Design review of a nanobody against an SCP2 sterol-binding domain protein

The starting design is a nanobody (VHH) set against the C-terminal region of an SCP2 sterol-binding domain-containing protein from Alphaproteobacteria. All structures and outcomes here come from computational prediction of the binding interface, and none is measured.

Target sequence: MPVDQLTDQVRQRVTYAGAFGGRIKLDLNGEGTILLDGASAPPQVSNDDADSDATVKMSMDTLRGLLDGTQDPTLAFMTGKIKVDGSMGYAMKLASLLEE

Starting design: QVQLVESGGGVVQPGRSLRLSCAASGSISSFDIIGWYRQAPGKQRELVASITIRRDLTNYADSVKGRFTISRDNSKNTMYLQMNSLKPEDTAVYYCYALRAKYPFAPPEERYEYWGQGTQVTVSS

Co-folded model of the target and the binder:
Amino acid sequence: MPVDQLTDQVRQRVTYAGAFGGRIKLDLNGEGTILLDGASAPPQVSNDDADSDATVKMSMDTLRGLLDGTQDPTLAFMTGKIKVDGSMGYAMKLASLLEE
Amino acid sequence: QVQLVESGGGVVQPGRSLRLSCAASGSISSFDIIGWYRQAPGKQRELVASITIRRDLTNYADSVKGRFTISRDNSKNTMYLQMNSLKPEDTAVYYCYALRAKYPFAPPEERYEYWGQGTQVTVSS
């Protein structure tokens, strides 16, 4: 699935989310970047590769599983399918945003 | 302190079925993830099947999909692994497993893992 389709799905998930005051970047193992900018409500979602408070690395298949509910985020983290660089607090916020 | 006790292991012929049980000394609904690991001779321990309790989401290793089924009975504080169409490659010690984490993505020092002592499953002709 192309990065644009995944980006649109992430944008849909944050449509009703409040501002969270930071930036979270999804790094799709070098195949693309999805940036969630939480300065506003709803958080703005783009493909910019800007500085972030947390960078969360995973494959596109892993992100797809998180979005469609077939991949548990805690299990993915425990088994190394998700790697976090930076703030674990923002990574937890990302997990919360994607579960709905 | 929760204890997990496996039962139901044994020696079976290929193509046969076996059902493993794991009794918990406390409520299994209090965990975030429950499941089964196995360790074959000379291999590392691998996750076979799991349930994410809050969402009742099951997950399976590719090698067992369609053959194994994880389930639970909360009233008996027991989880099960139904193993159908067993193959020699399924030979391993099977471990009951439970995880309690304070929050999603909890770091290792804030995750609490519980393991059974293991039950041997041997599939041989």

Residues are numbered sequentially along each chain, without an antibody scheme. The binder's CDR3 rests Phe105 among target Pro73, Phe77, Ile82, Ala91, Met92 and Ala95, with Tyr103 against Met92 and both Leu99 and Arg111 against Met78. Binder Ile33, Leu47 and Asn59 gather around target Leu75. In CDR2, Thr52 and Leu57 follow the target loop from Thr70 to Asp72, and Arg54 forms a salt bridge with target Glu99. Each variant is built on and compared with the template, the best design up to that point.

Variant 1. Arg54Asp replaces the CDR2 arginine that pairs with target Glu99. The variant is predicted to lose affinity, and the template stands. No reliable binding arrangement emerges. The likely cause is the charge reversal, which removes a salt bridge and presents one carboxylate to another.

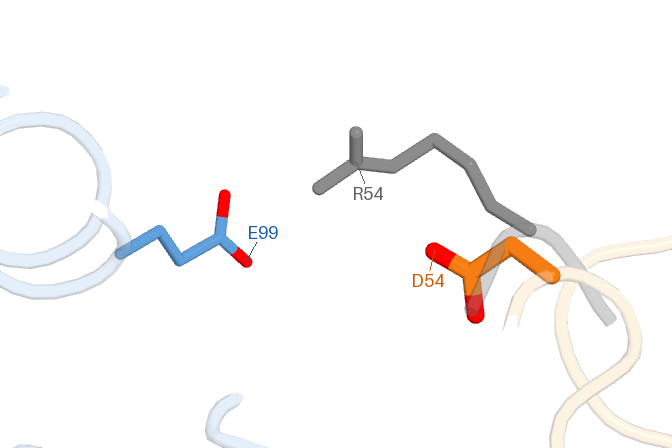
Arg54Asp beside target Glu99, with the old side chain in gray, the new one in orange and target residues in blue. Dashes in these pictures mark polar contacts in a single prediction; a bond that most other predictions lack is treated as absent in the text.

Variant 2. Ile33His changes a CDR1 residue lying against target Thr74 and Leu75. With it in place, the binder is predicted to underperform the template. Its position on the target becomes uncertain. A flat, polar imidazole is probably a poor substitute for an aliphatic side chain next to a leucine.

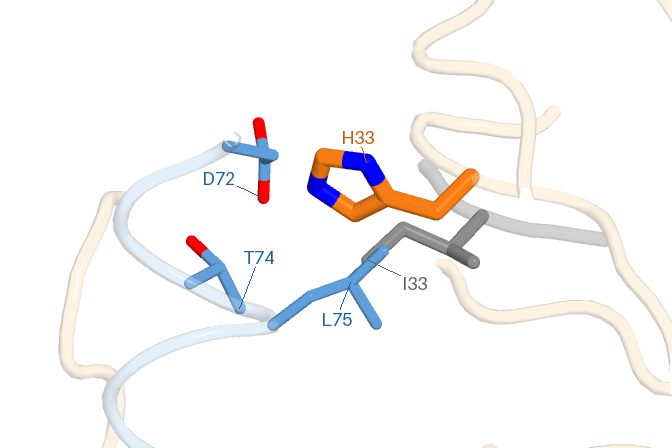
Ile33His with target Asp72, Thr74 and Leu75.

Variant 3. Arg55Tyr + Ala106Trp alters two peripheral residues: Arg55 in CDR2 grazes target Gly69 and Glu99, and Ala106 in CDR3 grazes Phe77. The binder bearing both is expected to engage the target less tightly than the template does. It has no dependable pose. Losing a positive charge near Glu99 or adding a bulky indole could be responsible, and the two cannot be separated.

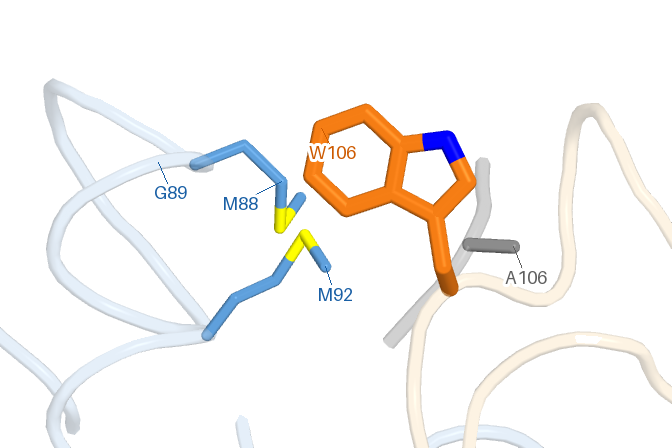
Ala106Trp with target Met88, Gly89 and Met92.

Variant 4. Asn59Gly + Phe105Lys removes the CDR2 side chain touching target Leu75 and replaces the CDR3 ring seated between the helices carrying Phe77 and Met92. Against the template, predicted binding is weaker. The complex cannot be modelled with confidence. Burying a lysine charge among nonpolar residues is a plausible cost, though the glycine may contribute too.

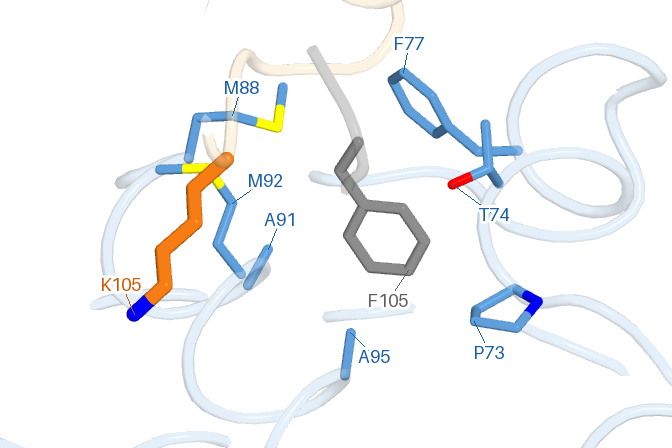
Phe105Lys laid onto the template's pose, with target Pro73, Thr74, Phe77, Met88, Ala91, Met92 and Ala95.

Variant 5. Ile33Phe + Phe105Tyr enlarges both the residue on target Thr74 and Leu75 and the ring in the nonpolar pocket. The model says the pair weakens the interface. No trustworthy placement results. The phenylalanine may crowd Leu75, or the tyrosine hydroxyl may lack room and a partner in the pocket.

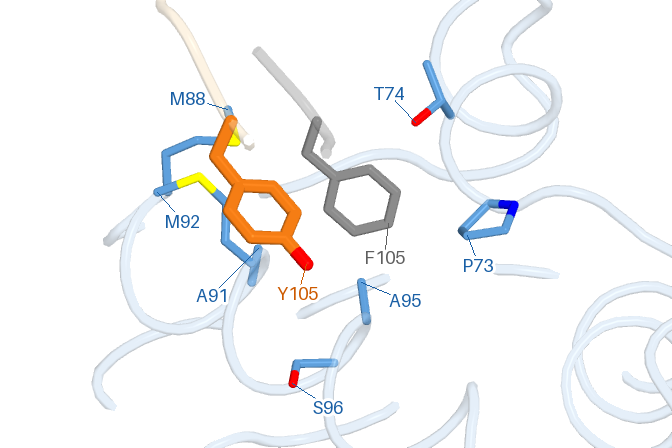
Phe105Tyr laid onto the template's pose, with target Pro73, Thr74, Met88, Ala91, Met92, Ala95 and Ser96.

Variant 6. Ala101Val + Pro104Met changes two CDR3 residues: Ala101 has no consistent target contact, and Pro104 only brushes Thr74, Met92 and Ala95. With these introduced, predicted affinity rises, and the variant becomes the template. Val101 lightly touches Thr74, while Met104 lies against Pro73 and Ala95 and makes a backbone hydrogen bond to Thr74. Binder Arg55 also gains a salt bridge with Glu99, and Phe105 reaches Met88. Replacing proline frees a backbone NH and adds a flexible nonpolar chain, which may help seat the loop, but neither substitution is tested alone.

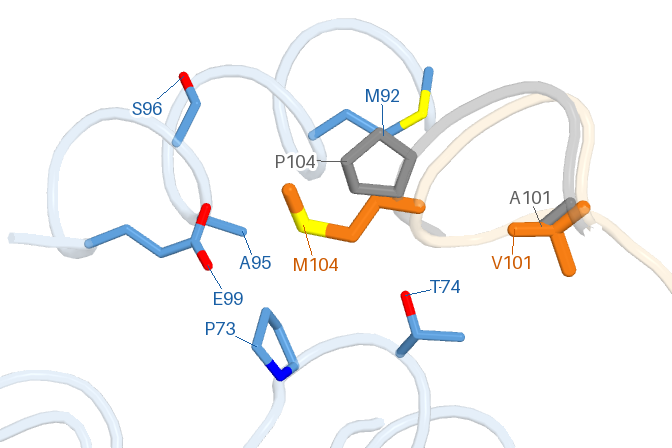
Ala101Val + Pro104Met with target Pro73, Thr74, Met92, Ala95, Ser96 and Glu99.

Variant 7. Tyr97Pro + Met104Glu replaces a tyrosine at the base of CDR3 that skims target Met78, along with the methionine on Pro73 and Ala95. The variant is predicted to lose a great deal of affinity. It finds no convincing pose. Proline could distort the strand leading into CDR3, while glutamate brings a negative charge to a nonpolar patch near target Glu99. Either might be enough.

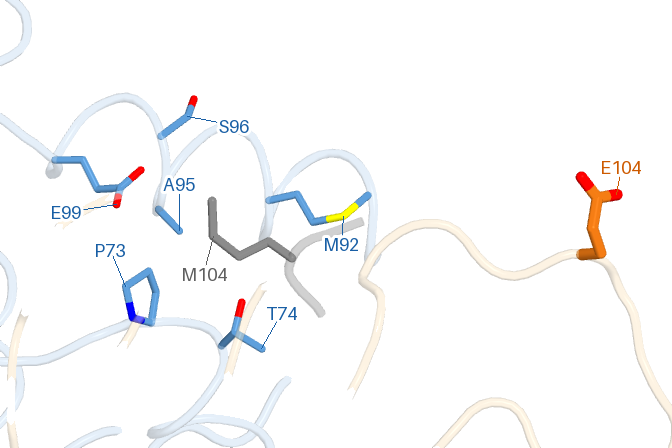
Met104Glu laid onto the template's pose, with target Pro73, Thr74, Met92, Ala95, Ser96 and Glu99.

Variant 8. Arg55Lys changes a CDR2 residue that now pairs with target Glu99, touches Gly69 and hydrogen-bonds to its backbone. With lysine in place, the binder appears in the model to roughly match the template, which keeps its arginine. Lys55 retains the salt bridge but gives up the Gly69 contacts, suggesting that the charge is the useful feature here.

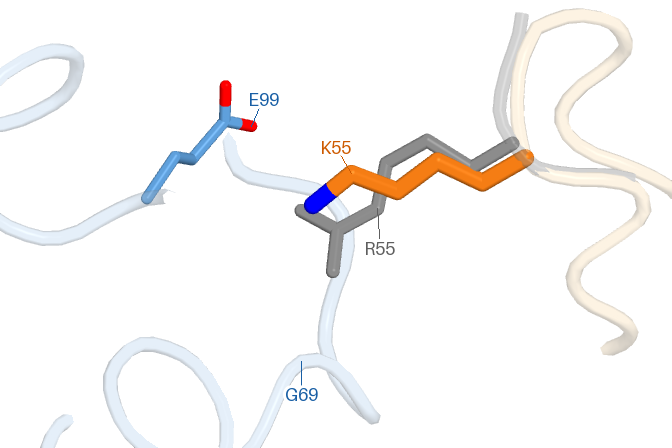
Arg55Lys with target Gly69 and Glu99.

Variant 9. Tyr103Phe removes the hydroxyl from the CDR3 ring resting on target Met92. The binder bearing it is expected to engage the target about as tightly as the template does, and tyrosine stays. Phe103 makes the same contact, so the ring against the methionine probably does the work.

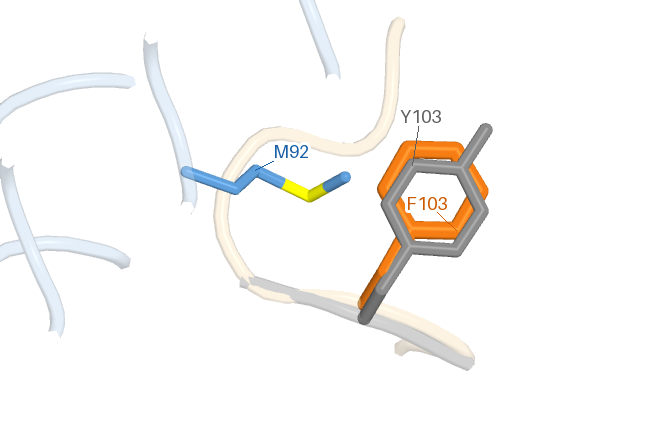
Tyr103Phe with target Met92.

Variant 10. Thr52Val swaps a hydroxyl for a methyl on a CDR2 residue that touches and hydrogen-bonds to target Asp72. Against the template, predicted binding is stronger, and the substitution is carried forward. Val52 contacts both Asp72 and Leu75, and binder Arg54 gains a salt bridge with Asp72. Binder Leu47 and Leu99 lose their close contacts with Leu75 and Met78, respectively. The added nonpolar contact and charge pair apparently outweigh these losses and the missing hydrogen bond.

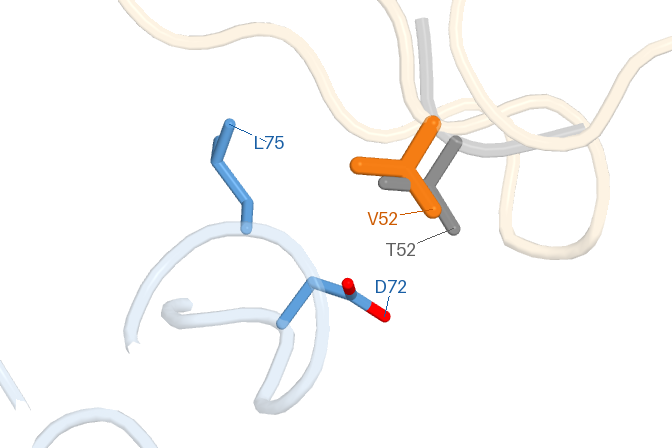
Thr52Val with target Asp72 and Leu75.

Variant 11. Val101Thr puts a hydroxyl on the CDR3 residue that lightly touches target Thr74. The model says this greatly weakens the interface. Thr101 holds no consistent target contact, and three other binder residues let go of partners: Arg54 of Asp72, Leu57 of Thr70 and Arg111 of Met78. Such scattered losses suggest that the valine helps set how the binder sits, since its own contact is too slight to explain them.

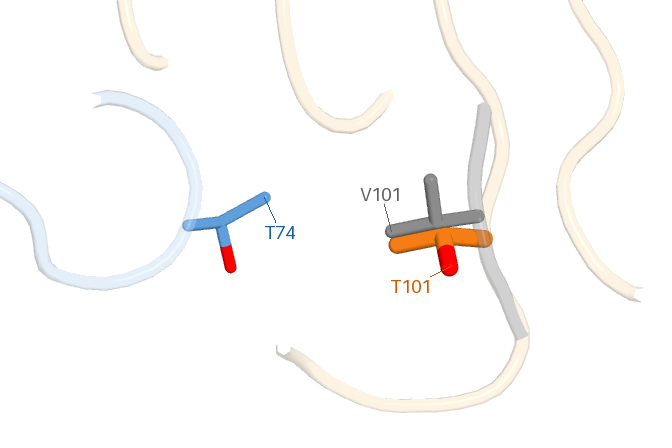
Val101Thr with target Thr74.

Variant 12. Tyr103Asp replaces the CDR3 ring on target Met92 with a short acid. With it introduced, predicted affinity falls sharply. The binder no longer has a well-defined place on the target. Since tyrosine and phenylalanine both serve here, the likely problem is losing the ring's cover over Met92 and putting a charge in its place.

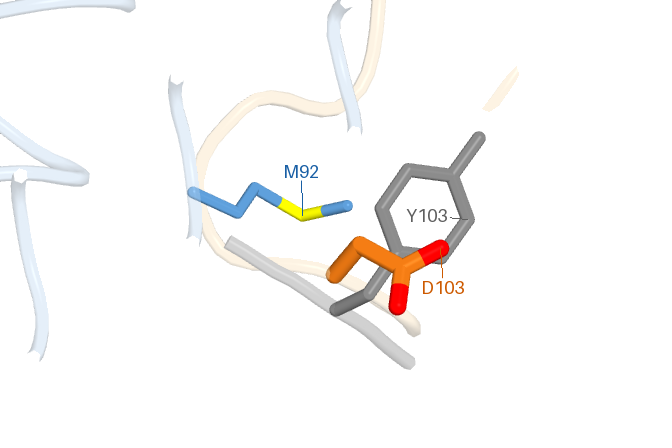
Tyr103Asp with target Met92.

Variant 13. Leu99Val shortens a CDR3 residue that now only grazes target Met78. The variant is predicted to gain affinity and becomes the template. Val99 sits firmly against Met78, and binder Val101 closes onto Thr74. A smaller side chain making fuller contact suggests that it lets the loop settle closer to this helix.

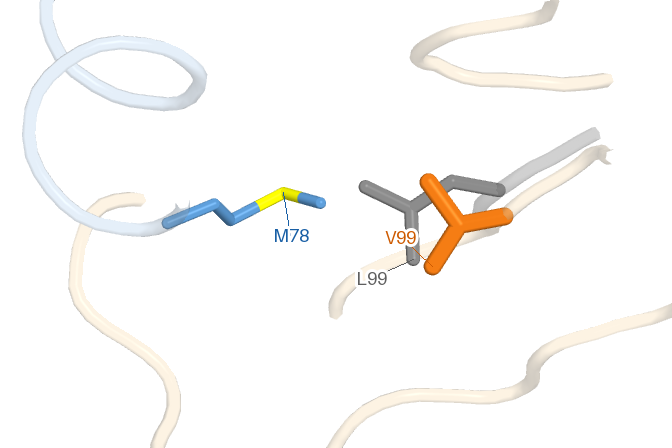
Leu99Val with target Met78.

Variant 14. Val99Ile adds one carbon to the valine on target Met78. With it in place, the binder is predicted to fall far short of the template. Ile99 still touches Met78, so the contacts do not explain the drop. Valine is favored over both leucine and isoleucine, which points to a tight size limit.

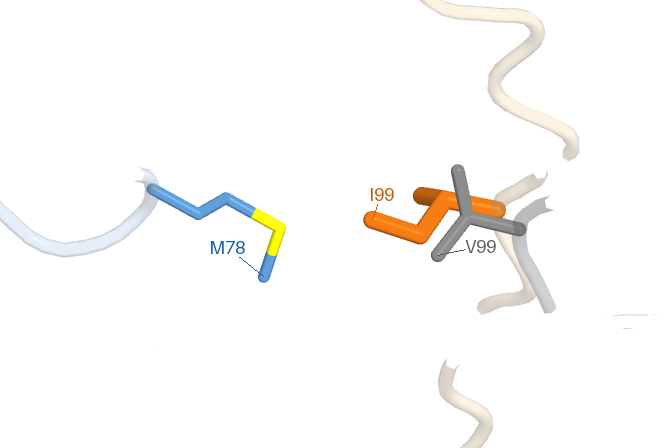
Val99Ile with target Met78.

Variant 15. Phe105Ser removes the CDR3 ring now surrounded by target Pro73, Phe77, Ile82, Val84, Met88, Ala91, Met92 and Ala95. The binder bearing it is expected to engage the target far less tightly than the template does. No credible pose remains. A small polar serine would leave the pocket largely empty, and this single substitution supports reading Phe105 as an anchor.

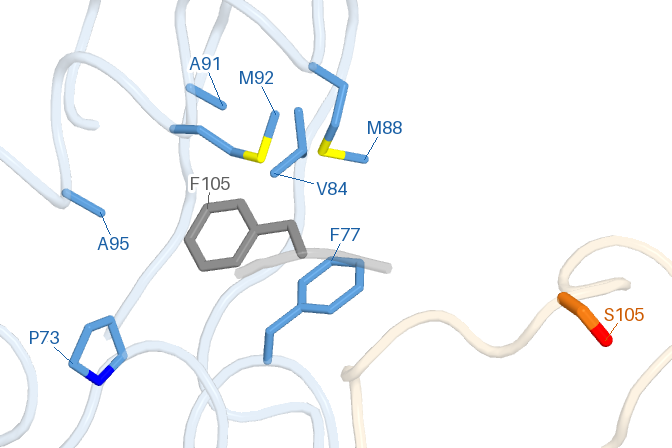
Phe105Ser laid onto the template's pose, with target Pro73, Phe77, Val84, Met88, Ala91, Met92 and Ala95.

Variant 16. Val52Phe + Met104Phe puts rings in place of the valine on target Asp72 and Leu75 and the methionine on Pro73, Met92 and Ala95. Against the template, predicted binding is much weaker. The binder's placement is unresolved. Both sites stay nonpolar, so excess bulk or rigidity at one or both is the likelier explanation.

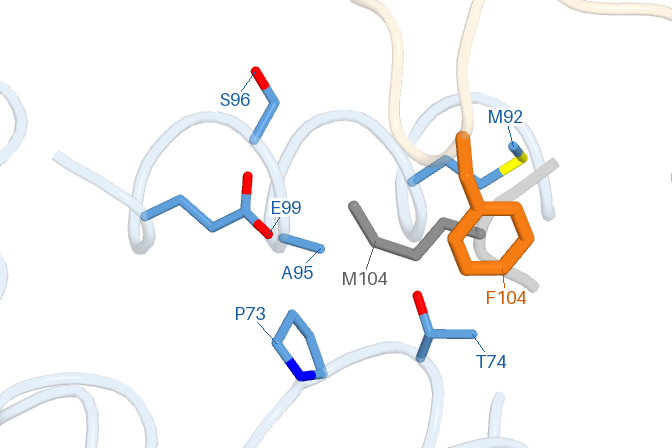
Met104Phe with target Pro73, Thr74, Met92, Ala95, Ser96 and Glu99.

Variant 17. Val52Tyr + Phe105Ile enlarges the CDR2 residue on target Asp72 and Leu75 and makes the pocket residue aliphatic. The model says the pair severely weakens the interface. It yields no reliable complex. Tyrosine may be too large at 52, and isoleucine may not fill the space of a phenyl ring, but their shares are unknown.

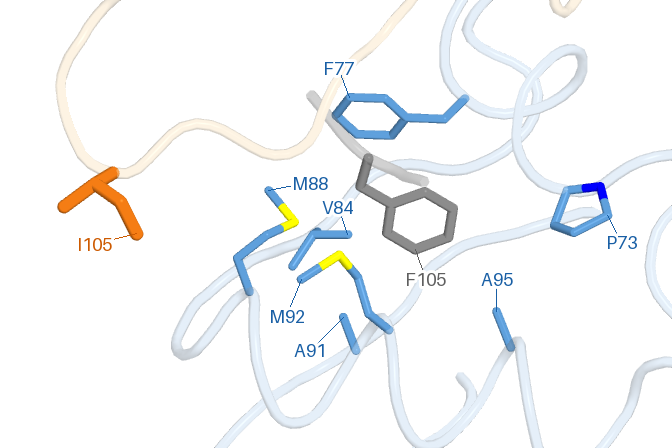
Phe105Ile laid onto the template's pose, with target Pro73, Phe77, Val84, Met88, Ala91, Met92 and Ala95.

Variant 18. Leu57Tyr changes the CDR2 residue lying on target Thr70. With it introduced, predicted affinity falls steeply. Tyr57 keeps the Thr70 contact and adds a hydrogen bond to the backbone of Asp72, while binder Ile33 gains contact with Thr74. These gains leave the result unexplained, and show that extra contacts need not make a better design.

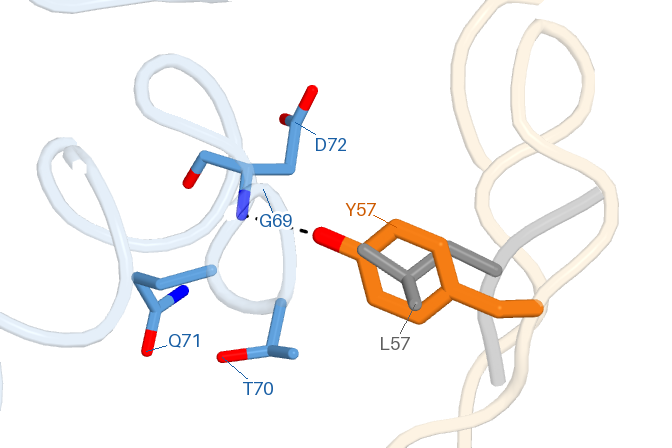
Leu57Tyr with target Gly69, Thr70, Gln71 and Asp72.

Variant 19. Arg55Tyr + Leu57Thr replaces the CDR2 residues that pair with target Glu99 and rest on Thr70. The variant is predicted to lose much of its affinity, and the template is retained. It settles into no clear pose. Tyrosine cannot form the salt bridge that arginine and lysine share, and threonine offers less nonpolar surface than leucine, so both may contribute.

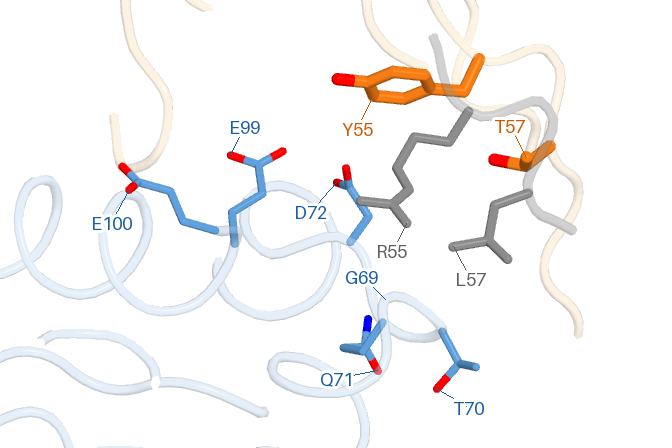
Arg55Tyr + Leu57Thr with target Gly69, Thr70, Gln71, Asp72, Glu99 and Glu100.

The best design overall is variant 13, carrying Thr52Val + Leu99Val + Ala101Val + Pro104Met. It is predicted to bind far better than the starting design, although its interface is modelled with only moderate confidence.

Final design: QVQLVESGGGVVQPGRSLRLSCAASGSISSFDIIGWYRQAPGKQRELVASIVIRRDLTNYADSVKGRFTISRDNSKNTMYLQMNSLKPEDTAVYYCYAVRVKYMFAPPEERYEYWGQGTQVTVSS

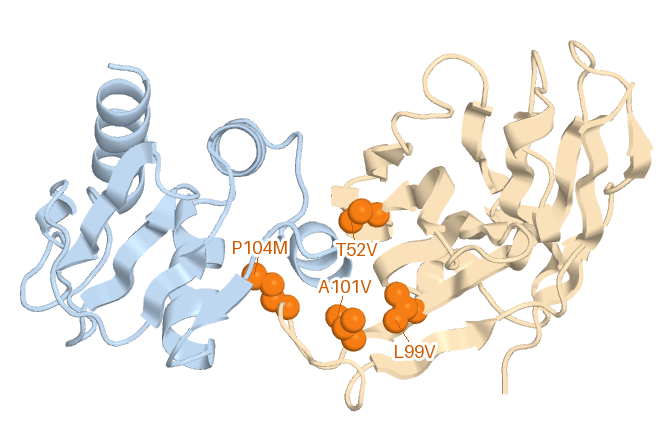
The whole final complex, with the target in pale blue, the binder in pale orange and the side chains that differ from the start as orange spheres.

On this target, the predictions favor a nonpolar core flanked by positive charge. Binder Phe105 fills the pocket between the target's helices, and no variant replacing it holds up, though only serine is tested alone. Beside it, they favor an aromatic ring at 103 on target Met92, and Met104 across Pro73, Met92 and Ala95, a residue that arrives together with Val101.

Along the target helix bearing Thr74, Leu75 and Met78, the predictions favor compact aliphatic side chains: valine at binder positions 52, 99 and 101, and isoleucine at 33. At the edge they favor Leu57 on target Thr70, Arg54 against Asp72 and Glu99, and arginine or lysine at 55 against Glu99.

The predictions argue against acids at 54 or 103, polar replacements at 33, 101 or 105, anything larger than valine at 99, and tyrosine at 57. Rings at 52, 55 or 104 are also suspect, though that evidence comes only from paired substitutions.